# Reviewing mutations in a minibinder against a PadR family regulator

The target is a PadR family transcriptional regulator from Terriglobia, possibly a single domain of it. The site is mostly helical, combining a stretch near the N-terminus with a longer one near the C-terminus. All structures and binding outcomes here are computed predictions, and none comes from an assay.

Target sequence: MSKQGPAGPRGSLFQGTLDLLVLRILTSGPQHGYAISRRLGELSGEWLQIDEGSLYPCLYRMEERGWVRSETALSENKRKARYYSLTGTGKRHLQLELDNWLQFRNVVENVIEKA

Starting design, a 77-residue minibinder: MTDDELFRLAVRVAMNDDKRELARMTVDQLARAVVLTVEQAVASAGSEEAVLIYLNIGYYLQRAYNERRREEAARAQ

Predicted complex (target, then binder):
């Protein structure tokens, strides 16, 4: 059974946050997997240490869902690399996830302010 | 249903990813459950692990709530 329970730091919230961050990174244009991984580290102040073993299943799942597509192209080093780019469906999904996050953030902020 | 009963249901549903029970929760129950789980996270500030668990549950419920609201809006069109 493939279940992502809420136990521990890699639960549903963290999985959805990773999806959001990856899709957001791809709004700037196509990126190969190493570039995505490096950008995740930079944006999180290195709190997210997502290696290729964790990132590529995420990208594969996003490709299966039609949110990203991939192609082989030459990198800046003239080596073949697999580049990932955001699809139209992926852009729409990004907006939905952003709305989900912002509404949840507002609930959290309201609870804290009321305390 | 009392807030305590709703909270326990919501935790069980989220921790088990129980799609059947999730579908049986009303929109109002989902909205209330999000607030209750976030309140529990804040109340658990002495344990980082407990805070993260309850925030994770709250976000799961928030996504379910938002999806349900979009489905309702689409059917009303």
């Amino acid at each position: 059974m493939s279940k992502q329970g809420p136990a521990g730091p890699r639960g549903s919230l963290f999985q959805g946050t990773l999806d959001l961050l990856v899709l957001r990174i791809l709004t700037s244009g196509p990126q190969h997997g190493y570039a995505i991984s490096r950008r995740l580290g930079e944006l999180s102040g290195e709190w997210l240490q997502i290696d290729e073993g964790s990132l590529y299943p995420c990208l594969y799942r996003m490709e299966e869902r039609g949110w990203v597509r991939s192609e082989t192209a030459l990198s800046e080093n003239k080596r073949k690399a697999r580049y990932y780019s955001l699809t139209g469906t992926g852009k729409r999904h990004l907006q939905l996830e952003l709305d989900n996050w912002l509404q949840f953030r507002n609930v959290v902020e309201n609870v804290i302010e009321k305390a | 249903m009392t807030d305590d009963e709703l909270f326990r249901l919501a935790v069980r549903v989220a921790m088990n990813d129980d799609k059947r029970e999730l579908a049986r929760m009303t929109v109002d129950q989902l909205a209330r459950a999000v607030v209750l789980t976030v309140e529990q996270a804040v109340a658990s500030a002495g344990s980082e692990e407990a805070v993260l668990i309850y925030l994770n549950i709250g976000y799961y419920l928030q996504r379910a709530y938002n999806e349900r609201r979009r489905e309702e809006a689409a059917r009303a069109q």

Initially, the binder's helix 3 sets Val34, Val38, Glu39 and Val42 against the target's Phe104, Val107, Val108 and Val111. Helix 4 runs from the target's Ser12 and Leu13 across Phe104 and Asn100 to Leu96. Mutations always refer to the binder.

## Round 1: G58W + Y59F

This pair is predicted to bind much worse. On helix 4, Gly58 only grazes the target's Phe104, while Tyr59 packs against the target's Leu13, Asn100, Trp101 and Phe104 and hydrogen-bonds to Glu97. The variant has no reliable pose. Tryptophan may crowd the interface, and phenylalanine lacks the bonding hydroxyl, but the effects cannot be separated.

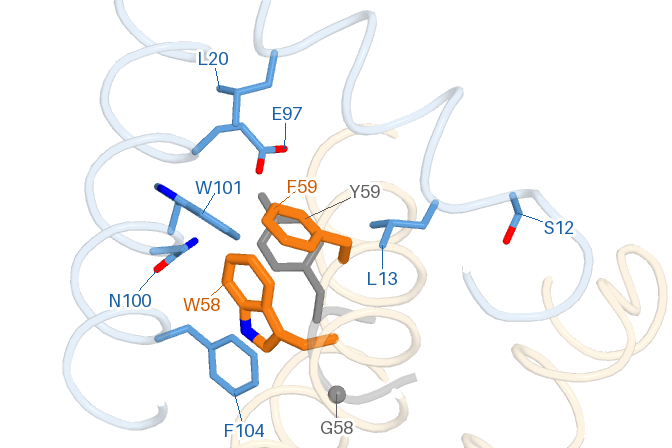
G58W + Y59F near the target's Leu13, Glu97, Trp101 and Phe104, with old side chains gray, new ones orange and target residues blue. Each close-up shows one of several predicted models, with close polar atoms joined by dashes; the discussion ignores those that don't recur across predictions.

## Round 2: V35F + R63M

The predicted effect is strongly negative. Val35 on helix 3 brushes the target's Val107, and Arg63 on helix 4 rests on the target's Asn100. With no dependable pose for the variant, added bulk at the interface edge and lost polarity at position 63 both remain possible causes.

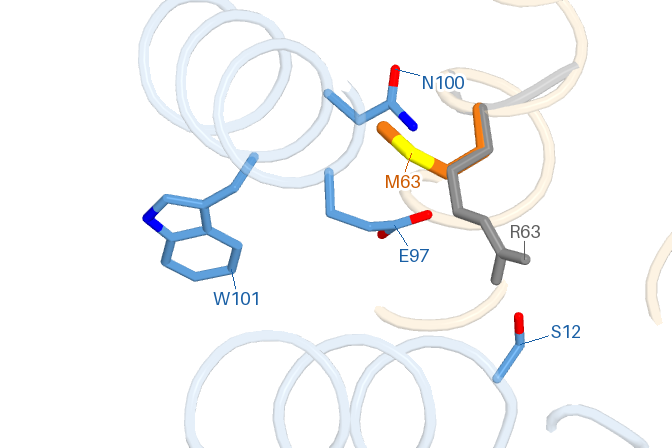
R63M, laid onto the earlier design's pose, near the target's Glu97, Asn100 and Trp101.

## Round 3: A14V + Q62F

Together these mutations are predicted to impair binding. Ala14 on helix 1 has no lasting target contact, whereas Gln62 on helix 4 lies against the target's Gln103 and Phe104. The variant's placement is uncertain. A rigid ring may fit this partly polar spot poorly, or valine may disturb the binder's own packing.

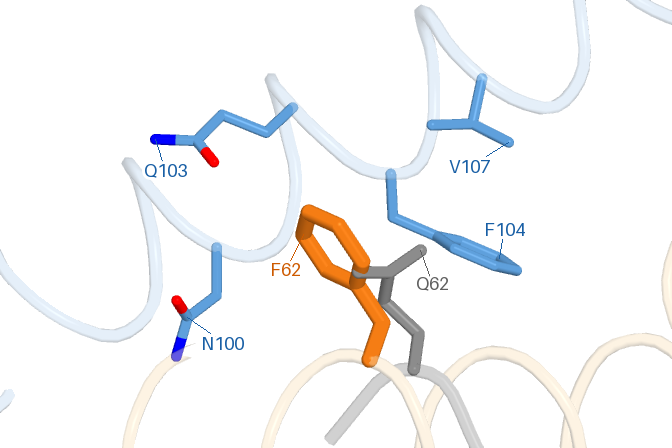
Q62F beside the target's Asn100, Gln103, Phe104 and Val107.

## Round 4: M15L + Y59I

The variant is predicted to bind far worse, and its pose is unresolved. Met15 on helix 1 has no steady contact with the target, making Tyr59 the likelier source. A short, branched isoleucine probably cannot replace its ring against the target's Trp101 and Phe104.

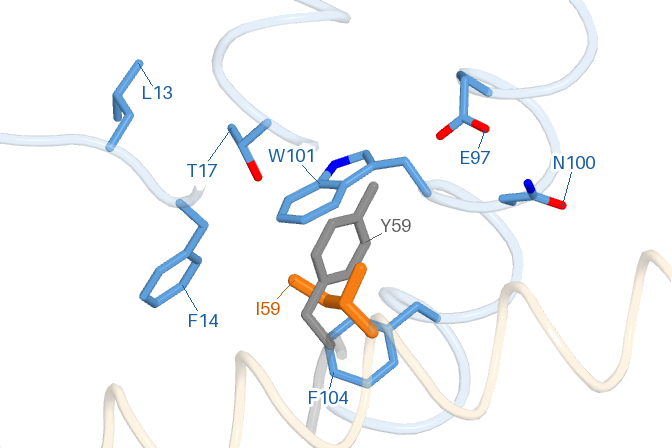
Y59I among the target's Leu13, Glu97, Trp101 and Phe104.

## Round 5: V35D + Y59R

These mutations are predicted to impair binding severely, leaving no trustworthy pose. Aspartate brings charge near the target's Val107, and arginine replaces the ring that meets the target's Leu13, Trp101 and Phe104. Either charge could be costly to bury.

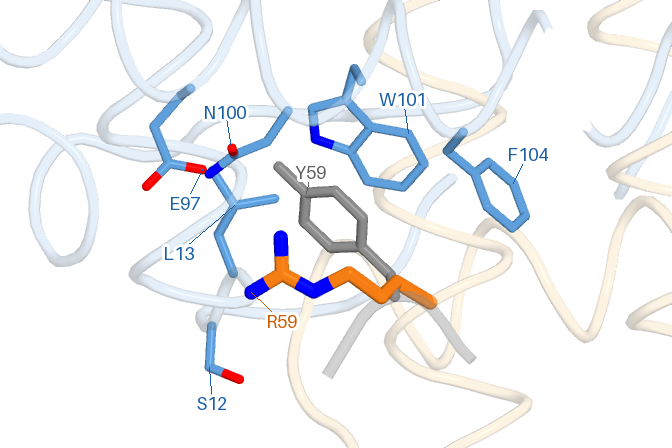
Y59R near the target's Leu13, Glu97, Trp101 and Phe104.

## Round 6: E39L + L52M

Here the predicted effect is negative. Glu39 packs against the target's Val111, and Leu52 on helix 4 lightly touches the target's Phe14. Both replacements seem compatible with those nonpolar neighbors, yet no convincing pose emerges. The contacts do not explain the loss.

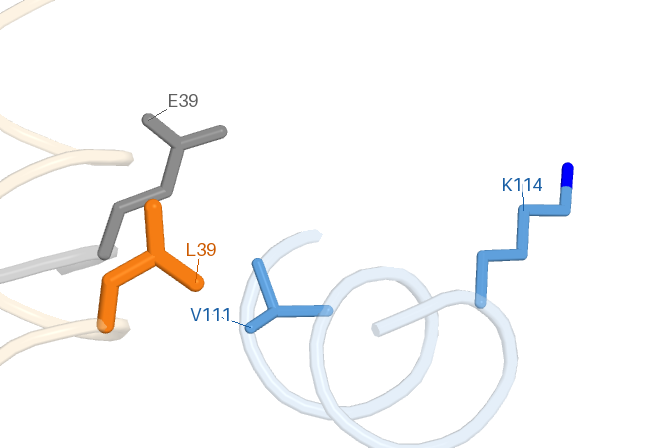
E39L beside the target's Val111 and Lys114.

## Round 7: M15E + N66Y

This design is predicted to bind better. Asn66 on helix 4 offers only a hydrogen bond to the target's Asn100. Tyr66 instead lies across the target's Leu96, Asp99, Asn100 and Gln103 and hydrogen-bonds to Asp99, its ring and hydroxyl suiting a mixed surface. Position 15 makes no steady contact before or after, so tyrosine is the probable, though not isolated, cause.

Nearby, the binder's Gln62 gains a hydrogen bond to Asn100 but stops packing on Gln103, and Tyr59 loses its Glu97 bond and Asn100 packing. Both mutations carry forward in the best design so far.

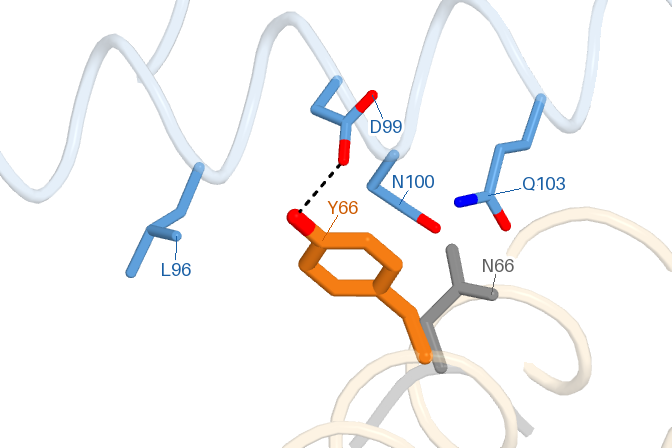
N66Y with the target's Leu96, Asp99, Asn100 and Gln103.

## Round 8: V34T + Y59F

Against the best design so far, this pair is predicted to bind worse. The more polar Thr34 keeps valine's contact with the target's Phe104 but loses Val107. Phe59 retains tyrosine's packing on the target's Trp101 and Phe104. Lost hydrophobic contact is a plausible cause, though the missing hydroxyl may contribute. That Phe59 holds a pose here casts suspicion on G58W in round 1.

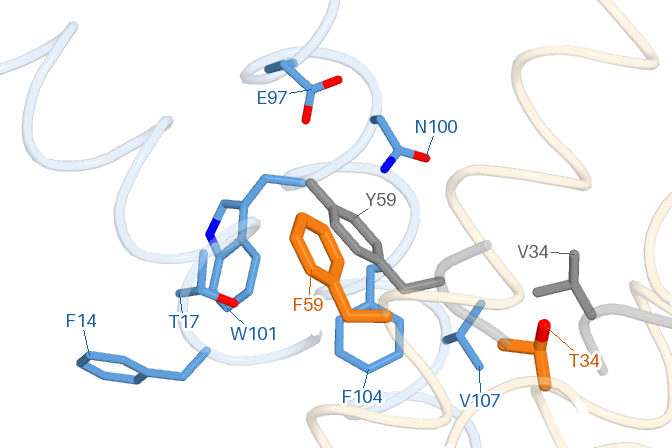
V34T + Y59F near the target's Trp101, Phe104 and Val107.

## Round 9: E49N + G58D

The predicted effect is sharply negative, with no clear pose. Glu49 on helix 4 makes no persistent target contact, while Gly58 just reaches the target's Phe104. Since variants carrying either tryptophan or aspartate there fare badly, position 58 may have little room for a side chain.

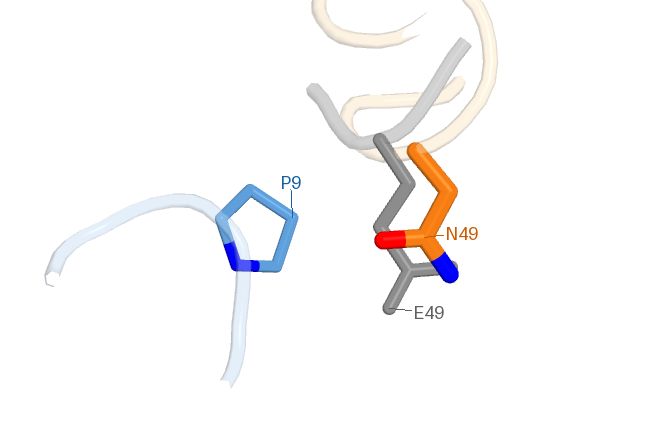
E49N, laid onto the earlier design's pose, near the target's Pro9.

## Round 10: E39R + Y59K

This combination is predicted to bind much worse and cannot be placed reliably. Arginine reverses the charge beside the target's Val111, and lysine removes the ring against the target's Trp101 and Phe104. Along with the isoleucine and arginine variants, this suggests that position 59 needs an aromatic residue.

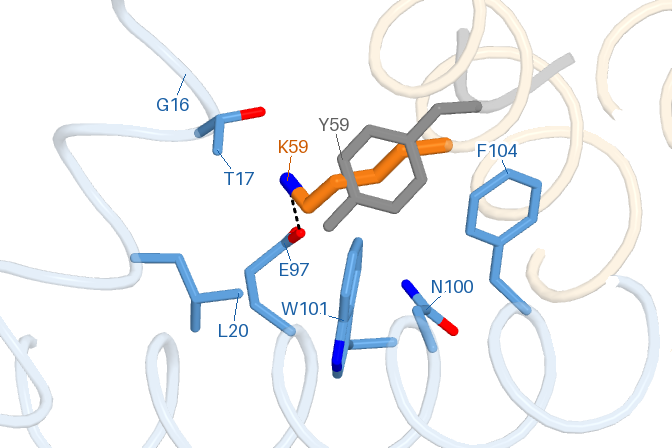
Y59K near the target's Glu97, Asn100, Trp101 and Phe104.

## Round 11: E39D + E48I

The pair is predicted to impair binding greatly. Glu39 packs on the target's Val111, which the shorter Asp39 scarcely reaches. Position 48 on helix 4 has no steady contact in either form, and Tyr66 loses its hydrogen bond to the target's Asp99. These losses may contribute, but seem modest for so large a drop.

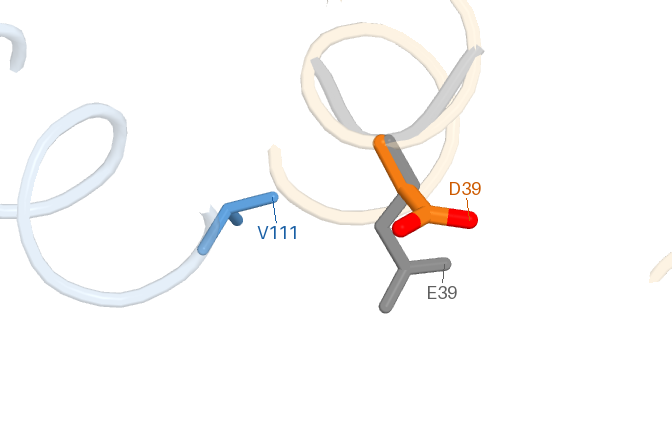
E39D beside the target's Val111, with the old binder laid onto the new pose.

## Round 12: L55N + R70F

Much worse binding is predicted, with no dependable pose. In the best design so far, Leu55 on helix 4 skims the target's Phe104 and Val108, and Arg70, further along, packs on the target's Leu96. Asparagine may be too polar for the first spot, or phenylalanine too rigid for the second.

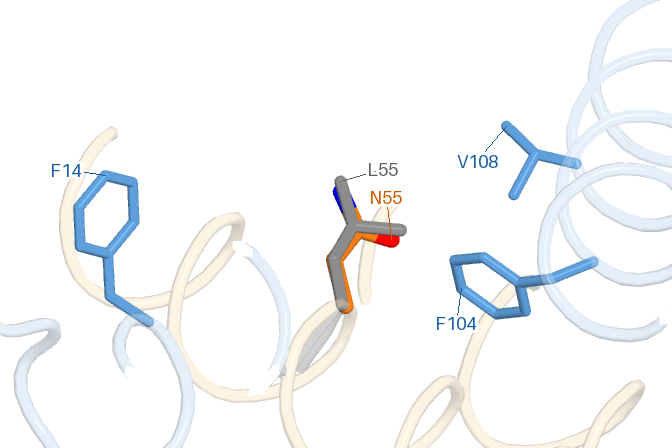
L55N near the target's Phe14, Phe104 and Val108.

## Round 13: L55K + Q62R

The predicted effect is heavily negative, and the pose is again uncertain. Lysine puts charge at Leu55's hydrophobic spot. Arginine displaces Gln62, which hydrogen-bonds to the target's Asn100 and Gln103 while packing on Phe104. Like phenylalanine earlier, it may be too large to reproduce that fit.

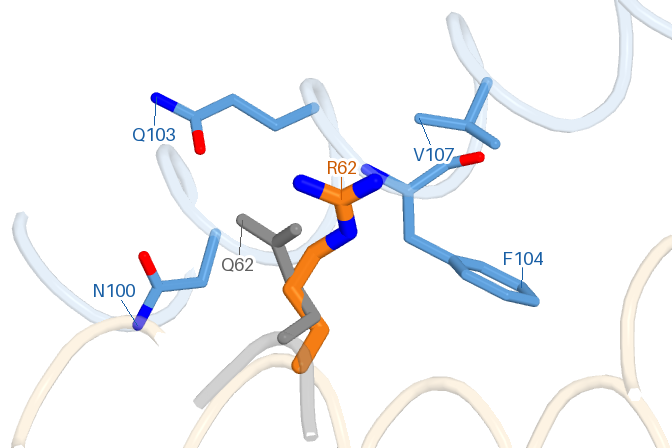
Q62R near the target's Asn100, Gln103, Phe104 and Val107.

## Round 14: N56Y + R63P

This variant is predicted to bind far worse and has no settled pose. In the best design so far, Asn56 lightly touches the target's Leu13 and Phe14, and Arg63 forms a salt bridge with the target's Glu97. Proline removes that bridge and probably distorts helix 4, while tyrosine may crowd the target's N-terminal stretch.

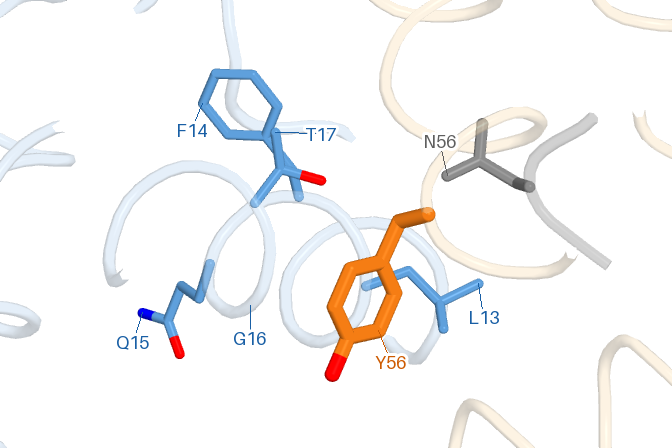
N56Y beside the target's Leu13, Phe14 and Gln15.

## Round 15: I53T + R63S

These mutations are predicted to improve binding. Ser63 trades arginine's salt bridge with the target's Glu97 for a hydrogen bond to Asn100, so the bridge appears dispensable. Position 53 on helix 4 has no steady target contact as either residue.

Elsewhere, the binder's Leu55 now packs on the target's Leu13, and Asn56 gains contact with Gly11 and a backbone hydrogen bond to Ser12. A small polar residue at 63 may let the helix settle closer, though Thr53 could also help. Both mutations join the best design so far.

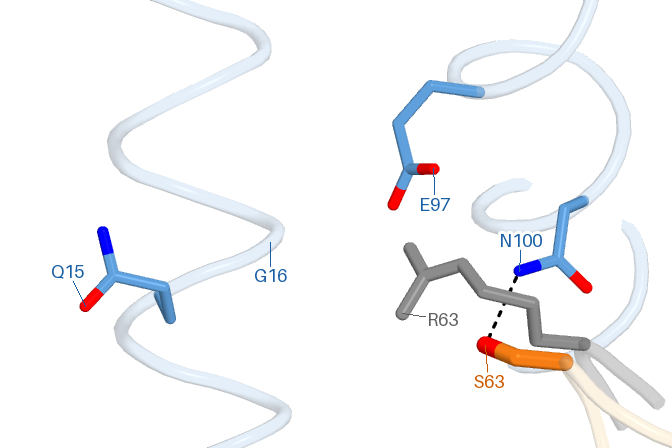
R63S near the target's Glu97 and Asn100.

## Round 16: E15K + N16E

Predicted binding is essentially unchanged, so neither mutation is kept. These helix 1 positions have no steady target contact before or after. Tolerance of a charge reversal at 15 fits the inference that Tyr66 drives the gain in round 7.

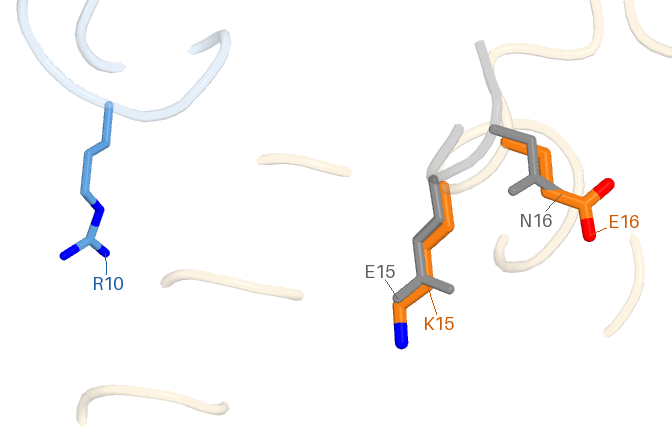
E15K + N16E with the target's Arg10.

## The resulting design

The overall best comes from round 15 and carries M15E + I53T + R63S + N66Y. It is predicted to bind much better than the start, with a confidently modelled interface.

Final sequence: MTDDELFRLAVRVAENDDKRELARMTVDQLARAVVLTVEQAVASAGSEEAVLTYLNIGYYLQSAYYERRREEAARAQ

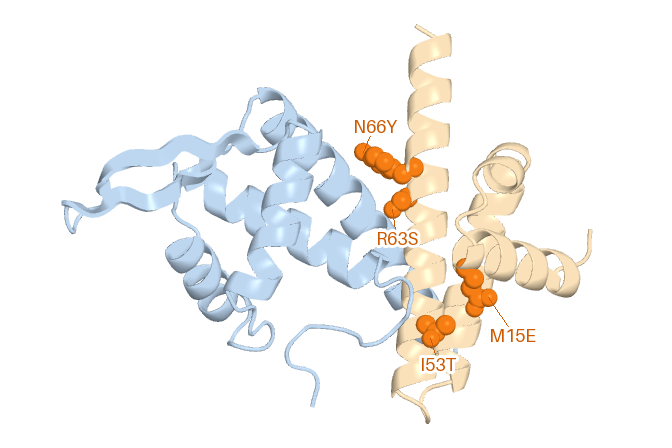
The final complex, with the target pale blue, the binder pale orange and side chains that differ from the start as orange spheres.

## What this target wants from a binder

The predictions favor nonpolar packing on the target's Phe104, Val107, Val108 and Val111. The binder supplies this through Val34, Val38 and Val42, with Glu39 long enough to reach Val111. Only Val38 and Val42 among these go untested.

On helix 4, they favor an aromatic Tyr59 against the target's Leu13, Trp101 and Phe104, which in the final model also hydrogen-bonds to Glu97 and Asn100. Beside it, the binder's Leu55 covers Leu13, and Asn56 bonds to the backbone of Ser12 and Leu13.

The target's polar patch appears to suit neutral hydrogen-bonding side chains: Gln62 for Asn100 and Gln103, Ser63 for Asn100, and Tyr66 for Asp99. Tyr66 and Arg70 also cover the target's Leu96.

The predictions disfavor bulk or charge at binder position 58, nonaromatic residues at 59, polar residues at 34 or 55, large replacements at 62 and proline within helix 4. Because every round pairs two mutations, and most losing variants lack a reliable pose, these position-by-position preferences remain inferences.